# Designing a nanobody against a Helicobacter DUF177 domain-containing protein

Target, the DUF177 domain-containing protein: MRIEFRKITEKPKQIHLIYDNKQSEIMLENEYIELQGEIMRQDSKLVIFRGSIKGNLELICSLSGNEFDAKIDESLVLYFSDGIWESQSQSKAINSLDVIEFFDGFIDFDFVLTSELESIRLDYNIKE

Starting nanobody, numbered sequentially along the chain: QVQLQESGGGLVQAGGSLRLSCAASGYTLSDRAMGWYRQAPGKEREFVAAIITSDITAYADSVKGRFTISRDNAKNTVYLQMNSLKPEDTAVYYCAAADPYDYVFDYWGQGTQVTVSS

Predicted complex (target, then binder):
């Protein structure tokens, strides 16, 4: 799943996509991630996504070691750069470690969502 | 040439129901993500409900259990059944369709007003 940088303007556009077992070999049949929000251009190279990540994932409880089904529902803000992002003095809230760089003119949401899934799975998770 | 037209809005008392319709012309809706968004005066447009695939629906937390999105492919129409309406549901409701190639909601209707009185 890919969105072209050149199609993104300063006017917010709504996006809504599902990442599940049909699109990813690392996901179980009952797992999914839903990404919903707005995408807009911040400057000539920088695009921001603001929205939420929701889903159902099978996680490992960090205390018991047992598998459990977890509902995910979190706010998400991501920054994408069309090429190398060089920090500007006026972009104080953003540094190069928080910006995802792409080099072929597209935002690759398969890469983005795989990275978010891995981050969630490696986090400290507790069944309640 | 793609046009989305909402209908079914109006004035209703709290606790009442309305069904919104979104008819498409110049375009087939059956393979697309379709959604409903709403905008109250002075607020940003917010997500309400979507059909992502033929079998997958999604809802904003504020409407879960009260609103149901559905599709009639024979009529090329998407519906939003709104039950147990609250004054907070007062807004202009917009139908939207995603471009099948880039997953961005690029097609929008002109909106229909829903007003919920106490």
């Amino acid at each position: 799943m890919r969105i072209e940088f050149r199609k993104i303007t300063e006017k917010p556009k709504q996006i809504h996509l599902i990442y599940d077992n049909k699109q990813s070999e690392i996901m179980l049949e009952n797992e999914y991630i839903e990404l919903q929000g707005e995408i807009m251009r911040q400057d000539s190279k920088l695009v921001i996504f603001r929205g939420s990540i929701k889903g159902n994932l099978e996680l490992i409880c960090s205390l018991s070691g047992n598998e459990f089904d977890a509902k995910i529902d979190e706010s998400l803000v991501l920054y994408f750069s069309d090429g190398i992002w060089e920090s500007q003095s006026q972009s104080k809230a953003i540094n190069s470690l928080d910006v995802i760089e792409f080099f072929d003119g597209f935002i690759d949401f398969d890469f983005v969502l795989t990275s978010e899934l891995e981050s969630i799975r490696l986090d400290y998770n507790i069944k309640e | 040439q793609v046009q989305l037209q909402e209908s079914g809005g109006g004035l209703v008392q709290a606790g009442g129901s309305l069904r919104l319709s979104c008819a498409a012309s110049g375009y087939t809706l059956s393979d697309r993500a379709m959604g409903w968004y709403r905008q109250a005066p002075g607020k940003e447009r917010e997500f309400v409900a979507a059909i992502i695939t033929s079998d997958i629906t999604a809802y904003a937390d504020s409407v879960k259990g009260r609103f149901t999105i559905s599709r009639d492919n024979a009529k090329n129409t998407v519906y939003l059944q709104m039950n147990s309406l609250k004054p907070e549901d007062t807004a202009v409701y917009y139908c939207a369709a995603a471009d099948p190639y880039d997953y961005v909601f690029d097609y929008w209707g002109q909106g229909t007003q829903v007003t919920v009185s106490s």

All structures and binding changes described here were predicted by computation, and none was measured.

## 1. Y103E and F105N

The first mutant replaced two aromatic residues in the nanobody's CDR3 loop. Y103 lay against target M1, while F105 touched target Q14 and H16 and shared a backbone hydrogen bond with Q14.

Computed binding went down sharply, and the starting design remained the current lead. No reliable complex emerged, possibly because glutamate and asparagine could not replace the nonpolar surface of the rings.

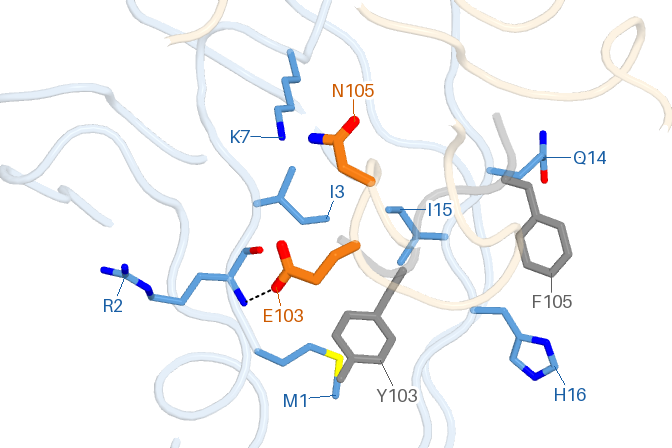
Y103E and F105N near target M1, Q14 and H16, with old side chains in gray, new ones in orange and target residues in blue. In every panel, a dashed line is a polar contact in that particular model; the text follows the consensus of the predictions, so the two can differ.

## 2. Y59W and F105H

Y59W enlarged a CDR2 residue that only grazed target K54. F105H put a smaller, more polar ring where phenylalanine met target Q14 and H16.

This mutant came out far behind in the prediction and was dropped. Its position on the target was uncertain. Histidine may have packed less well than phenylalanine, although the tryptophan could also have been responsible.

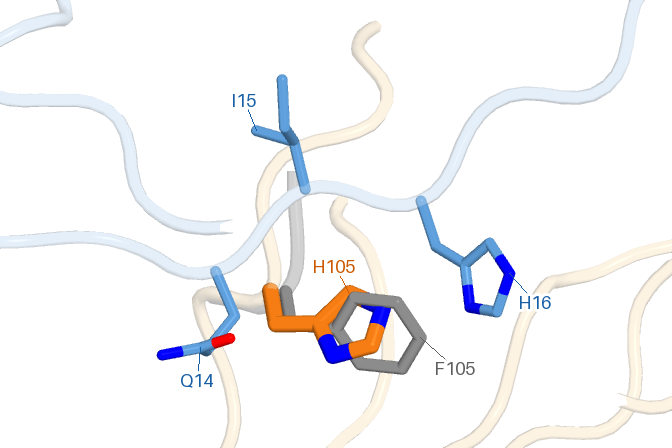
F105H beside target Q14, I15 and H16.

## 3. T53V, I56S, T57I and A58S

All four mutations fell in CDR2. I56 rested on target I18, A58 brushed target H16 and E34, and neither threonine had a lasting contact.

The set was expected to enhance affinity, and it became the current lead. S58 formed a hydrogen bond to target E34, S56 bonded to target D20 while still touching I18, and I57 lightly met I18. V53 made no steady contact. Nanobody A50 replaced I52 against target H16, and nanobody Y103 gained a backbone hydrogen bond with that histidine. Pairing small hydroxyl groups with the target's carboxylates plausibly contributed, though no mutation was tested alone.

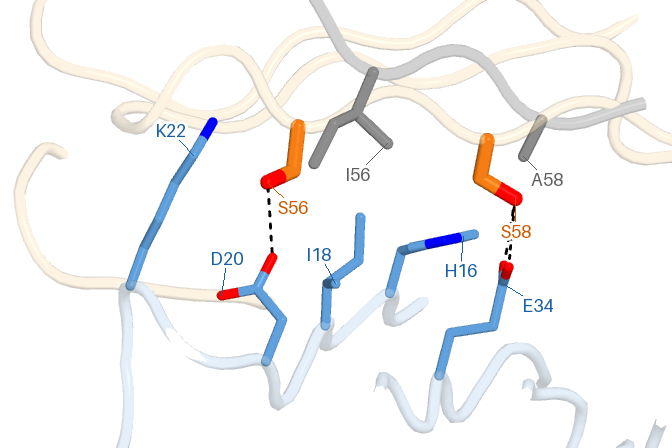
I56S and A58S with target H16, I18, D20 and E34.

## 4. Y103R and F105W

In the current lead, Y103 contacted target M1 and L17, and its backbone paired with H16. F105 met target Q14 through both packing and a backbone hydrogen bond.

With arginine and tryptophan at these sites, the nanobody was much less likely to bind, by the model, and the lead stood. No dependable binding arrangement was found. A charge beside nonpolar residues, or an oversized ring, may have disturbed the backbone pairing.

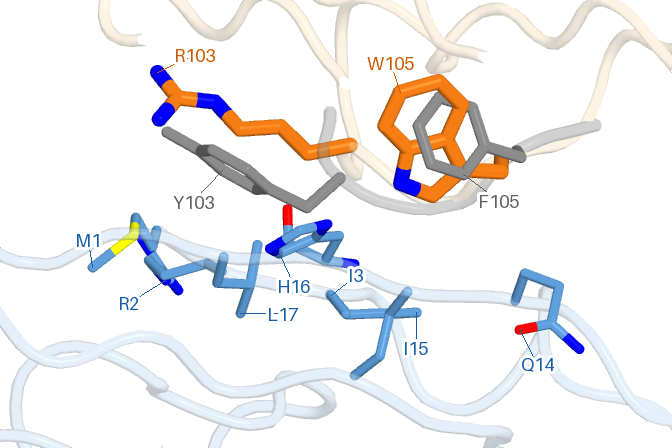
Y103R and F105W near target M1, Q14, H16 and L17.

## 5. Y103I and V104Q

Y103I removed the ring lying on target M1 and L17. Next to it, V104Q introduced an amide where valine nestled among target I3, K13 and I15.

The pair was expected to hurt badly and was discarded. The model could not place the mutant with confidence. Glutamine probably suited the target's isoleucines poorly, since burying an amide without hydrogen-bond partners is costly, but losing the tyrosine may have mattered as much.

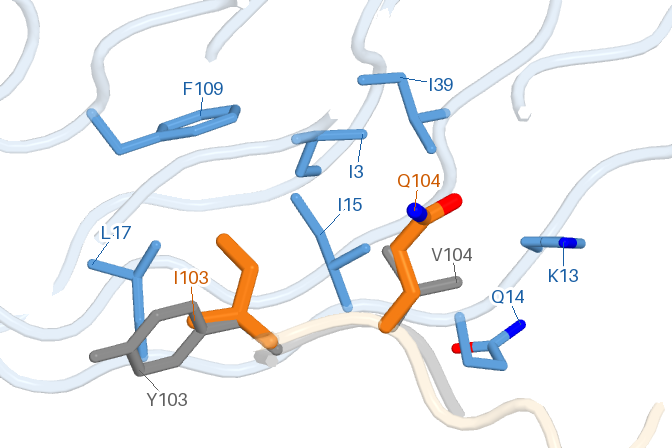
Y103I and V104Q among target I3, K13, I15 and L17.

## 6. I52D, S54D, D102W and V104L

In CDR2, aspartates replaced I52, which touched target I18, and S54, which lay against target K22 with a backbone hydrogen bond. In CDR3, D102 had formed a salt bridge with target K7, and V104 had contacted target I3, K13 and I15.

Computed binding fell steeply, leaving the lead unchanged. Without a trustworthy complex, the cause could only be inferred: a charge beside target I18, the removal of a salt bridge, or crowding by leucine.

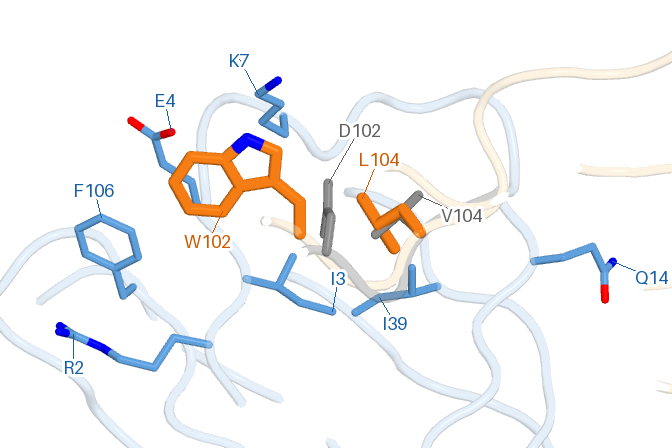
V104L and D102W near target I3, K7 and Q14.

## 7. Y103V and D106K

Y103V shortened the side chain that reached target M1 and L17. D106K reversed the charge of a CDR3 residue that formed salt bridges with target K7 and K13.

The prediction put this mutant far behind the current lead, which was retained. It had no well-defined placement. Repulsion between the new lysine and the target's lysines was a likely factor, alongside reduced packing at position 103.

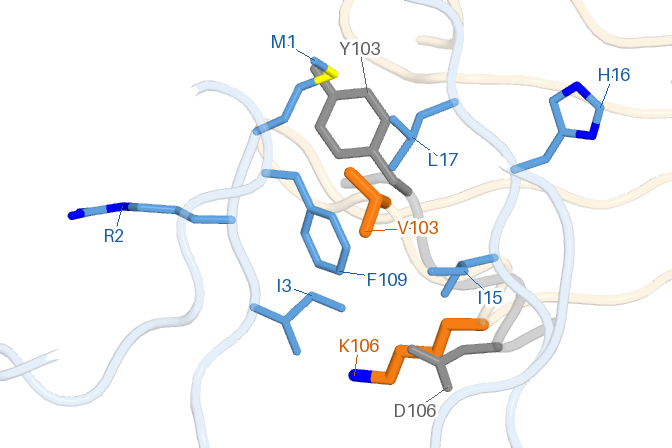
Y103V and D106K with target M1, I3, H16 and L17.

## 8. M34V and I52L

M34, in CDR1, had no persistent contact with the target. I52, in CDR2, leaned on target I18.

Computed binding went up, and both mutations joined the lead. L52 touched target H16 as well as I18, while nanobody A50 lost its contact with H16. Leucine branches farther from the backbone than isoleucine, which may have helped it span both residues. V34 still made no steady contact, but an indirect contribution could not be excluded.

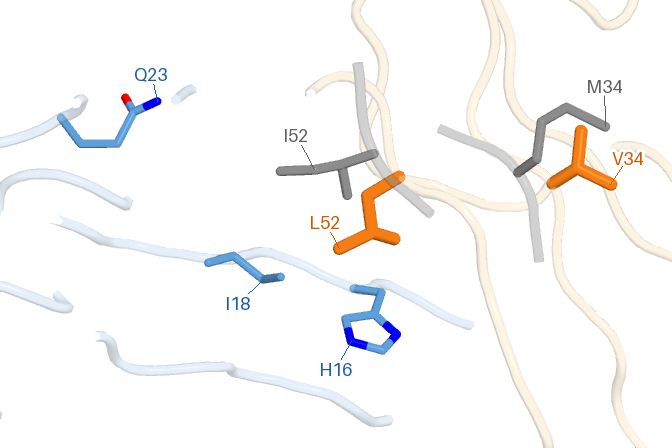
I52L and M34V with target H16, I18 and Q23.

## 9. Y103F and V104I

Y103F removed the hydroxyl from a ring that now touched target M1, I3 and L17. V104I added a carbon to the side chain lodged against target I3, K13 and I15.

These mutations were expected to reduce affinity and were not kept. F103 retained its packing and its backbone bond to target H16, and also reached target I15 and F109. I104 kept valine's partners. The contacts did not explain the decline, and touching more residues was evidently no guarantee of a better prediction.

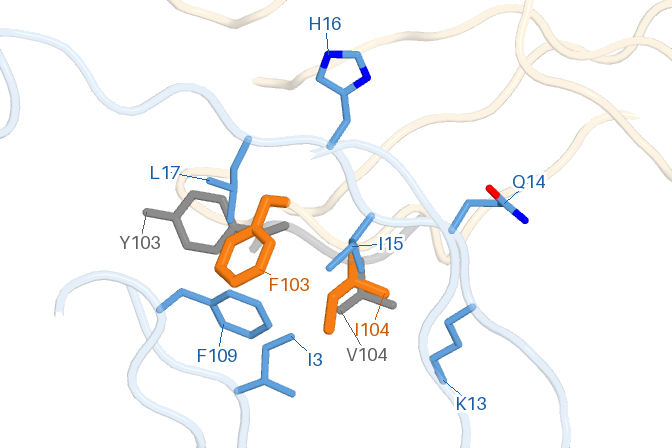
Y103F and V104I among target I3, I15, L17 and F109.

## 10. S56W, S58H, Y103H and D106W

Nanobody S56 by now only skimmed target I18, while S58 was hydrogen-bonded to target E34. Y103 covered target M1, I3 and L17, and D106 paired with target K13.

By the model, the mutant was far less likely to bind, so the lead carried on. No convincing complex formed. The bulky replacements may have disrupted the polar pairings, and histidine offered less nonpolar surface than tyrosine.

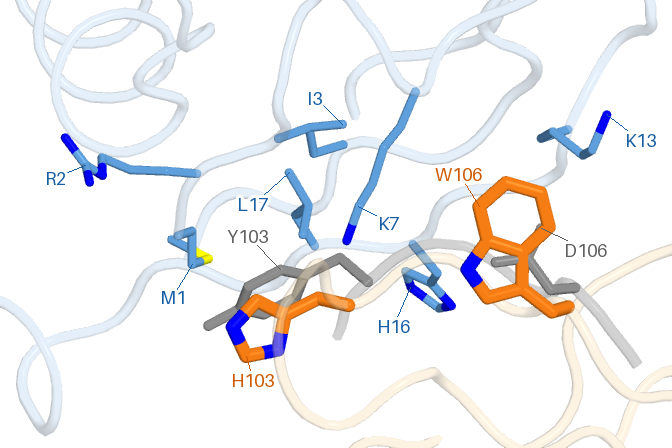
Y103H and D106W near target M1, K7, K13 and L17.

## 11. S58Y and D102N

S58Y placed a large ring where serine bonded to target E34. D102N kept roughly the shape of the aspartate paired with target K7 but removed its charge.

A large drop in computed binding ruled the pair out, and the bound geometry was uncertain. Tyrosine's hydroxyl may have extended too far to take over from serine's, and asparagine could not form a salt bridge.

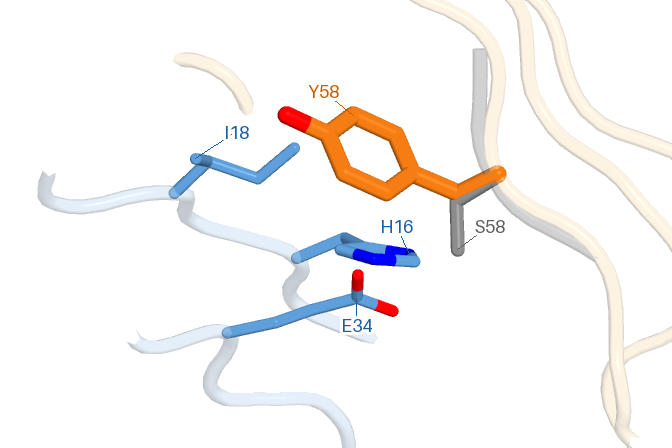
S58Y, overlaid on the earlier design's pose, beside target H16, I18 and E34.

## 12. L52Y and S58R

Both mutations enlarged CDR2 side chains. L52 lay across target H16 and I18, and S58 held its hydrogen bond to target E34.

The mutant came out well behind in the prediction, and this large loss left the lead in place. Y52 kept leucine's packing partners and added hydrogen bonds to target H16, including its backbone. R58 settled against target I18 and Y32 without bonding to E34, and nanobody Y103 lost its backbone bond to H16. The new contacts may have displaced more valuable ones.

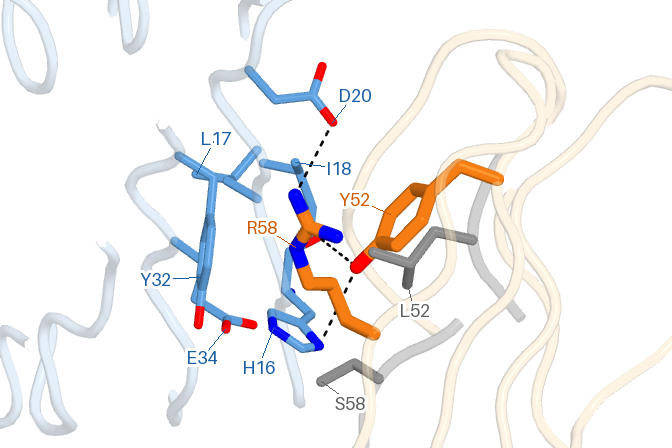
S58R and L52Y with target H16, I18, Y32 and E34.

## 13. S54G and A98S

Neither S54 in CDR2 nor A98 in CDR3 touched the target consistently in the current lead.

Together the mutations were expected to help, and the mutant became the new lead. G54 made only glancing contact with target K22, and S98 had no steady partner, so direct contacts did not account for the gain. A change in loop conformation was one possibility, since glycine permits backbone angles that other residues disfavor.

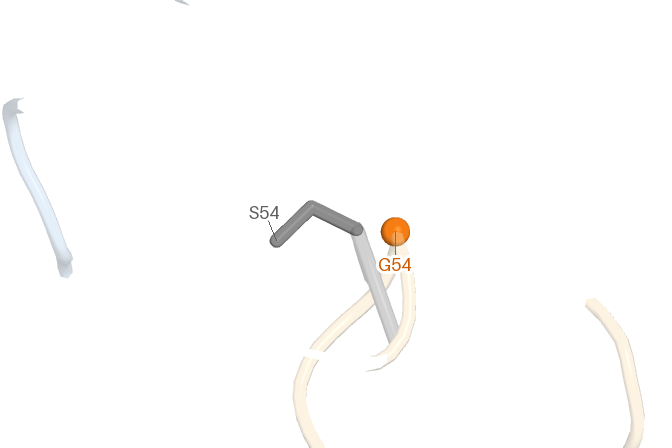
S54G, with no target residue near enough to be drawn.

## 14. D102G and V104Y

D102G removed the side chain paired with target K7. V104Y put a large aromatic group into the site lined by target I3, K13 and I15.

Computed binding went down greatly, and neither mutation was adopted. Y104 kept valine's partners and reached target I39, whereas G102 merely grazed target H16. Nanobody S56 gained a hydrogen bond to target D20, and Y103 touched target R2 but lost its backbone bond to H16. Target K7 also lost its salt bridges with nanobody D99 and D106. This suggested that CDR3 had shifted at the expense of its polar network.

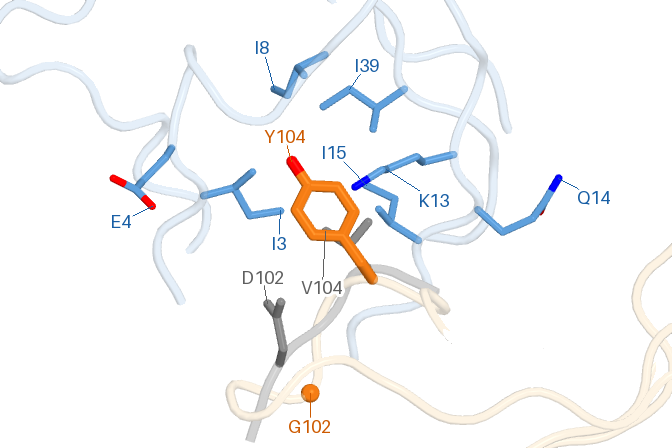
V104Y and D102G near target I3, K13, I15 and I39.

## 15. L52R, S56A, S58M and Y103P

In CDR2, L52 contacted target H16 and I18, S56 brushed target I18, D20 and K22, and S58 bonded to target E34. Y103 rested on target M1 and L17 and paired with the backbone of H16.

The combination was expected to reduce affinity severely, and the lead was kept. The model found no secure placement. Proline lacks a backbone amide hydrogen and could have broken the pairing with H16, though the CDR2 mutations offered other explanations.

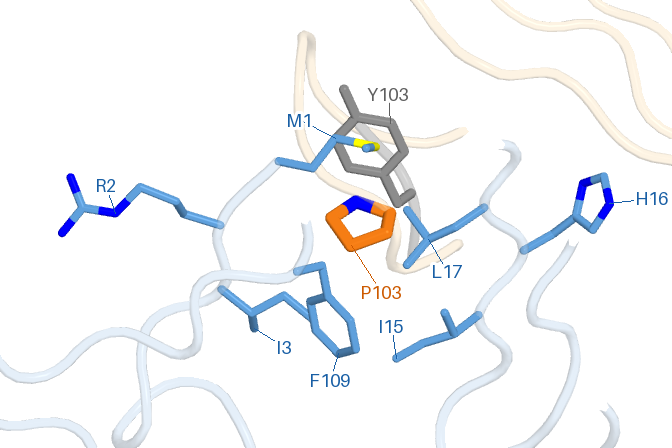
Y103P beside target M1, I15, H16 and L17.

## 16. D31G, P100E, D102Y and Y103N

D31 in CDR1 and P100 in CDR3 had no regular target partners. D102 formed its salt bridge with target K7, and Y103 lay on target M1 and L17 with its backbone bonded to H16.

This mutant finished far behind in the prediction and was set aside. G31 and E100 made no stable contacts. Y102 packed against target R2 and I3 and bonded to the R2 backbone, but neither it nor nanobody D106 now paired with K7. N103 kept the H16 bond and the L17 contact while losing M1. Backbone pairing apparently could not make up for the lost charge pairs and ring.

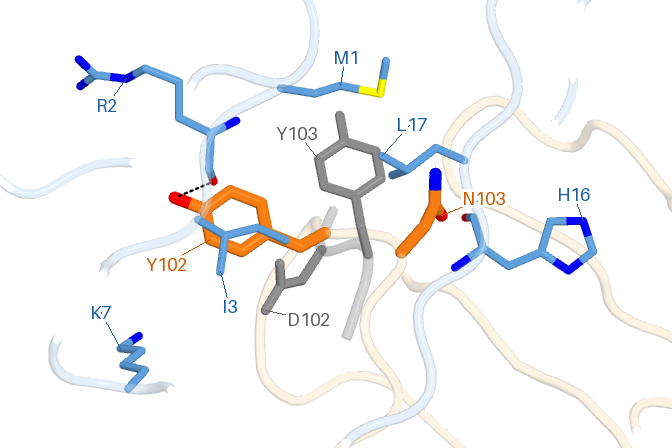
Y103N and D102Y with target M1, R2, K7, H16 and L17.

## What the target wants from a binder

Mutant 13 was the best design overall and came out far ahead of the start in the prediction. It carried M34V, I52L, T53V, S54G, I56S, T57I, A58S and A98S.

Final nanobody: QVQLQESGGGLVQAGGSLRLSCAASGYTLSDRAVGWYRQAPGKEREFVAAILVGDSISYADSVKGRFTISRDNAKNTVYLQMNSLKPEDTAVYYCAASDPYDYVFDYWGQGTQVTVSS

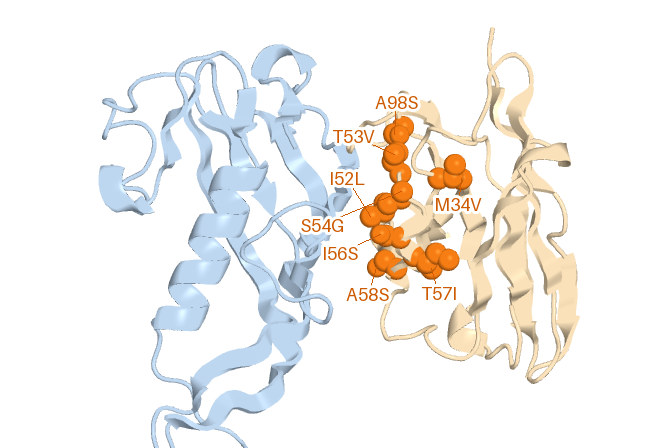
The final complex, with the target in pale blue, the nanobody in pale orange and side chains that differ from the start as orange spheres.

The final interface was modelled with confidence and centered on CDR3, whose Y103 and F105 paired through their backbones with H16 and Q14 of a target strand. The predictions favored keeping tyrosine at 103 against target M1 and L17, compact valine at 104 among target I3, K13 and I15, and phenylalanine at 105. They also favored negative charge around this core, where D99, D102 and D106 paired with target K7, and D106 with K13 too.

In CDR2, the predictions favored leucine at 52 over target H16 and I18, and a small hydrogen-bond donor, serine, at 58 beside target E34. The framework supplied further contacts that were never varied: Y37 and W108 with target Q14, F47 with target H16 and Q36, and D61 with target K54, although D61 also sat near the like-charged target D73.

The predictions disfavored mutants with charged or aromatic residues at 52, bulky residues at 58, or any replacement from 102 through 106, even conservative ones. Because mutations always came in groups, these preferences remained inferences. Overall, the model favored preserving the CDR3 contact residues and making modest adjustments around CDR2.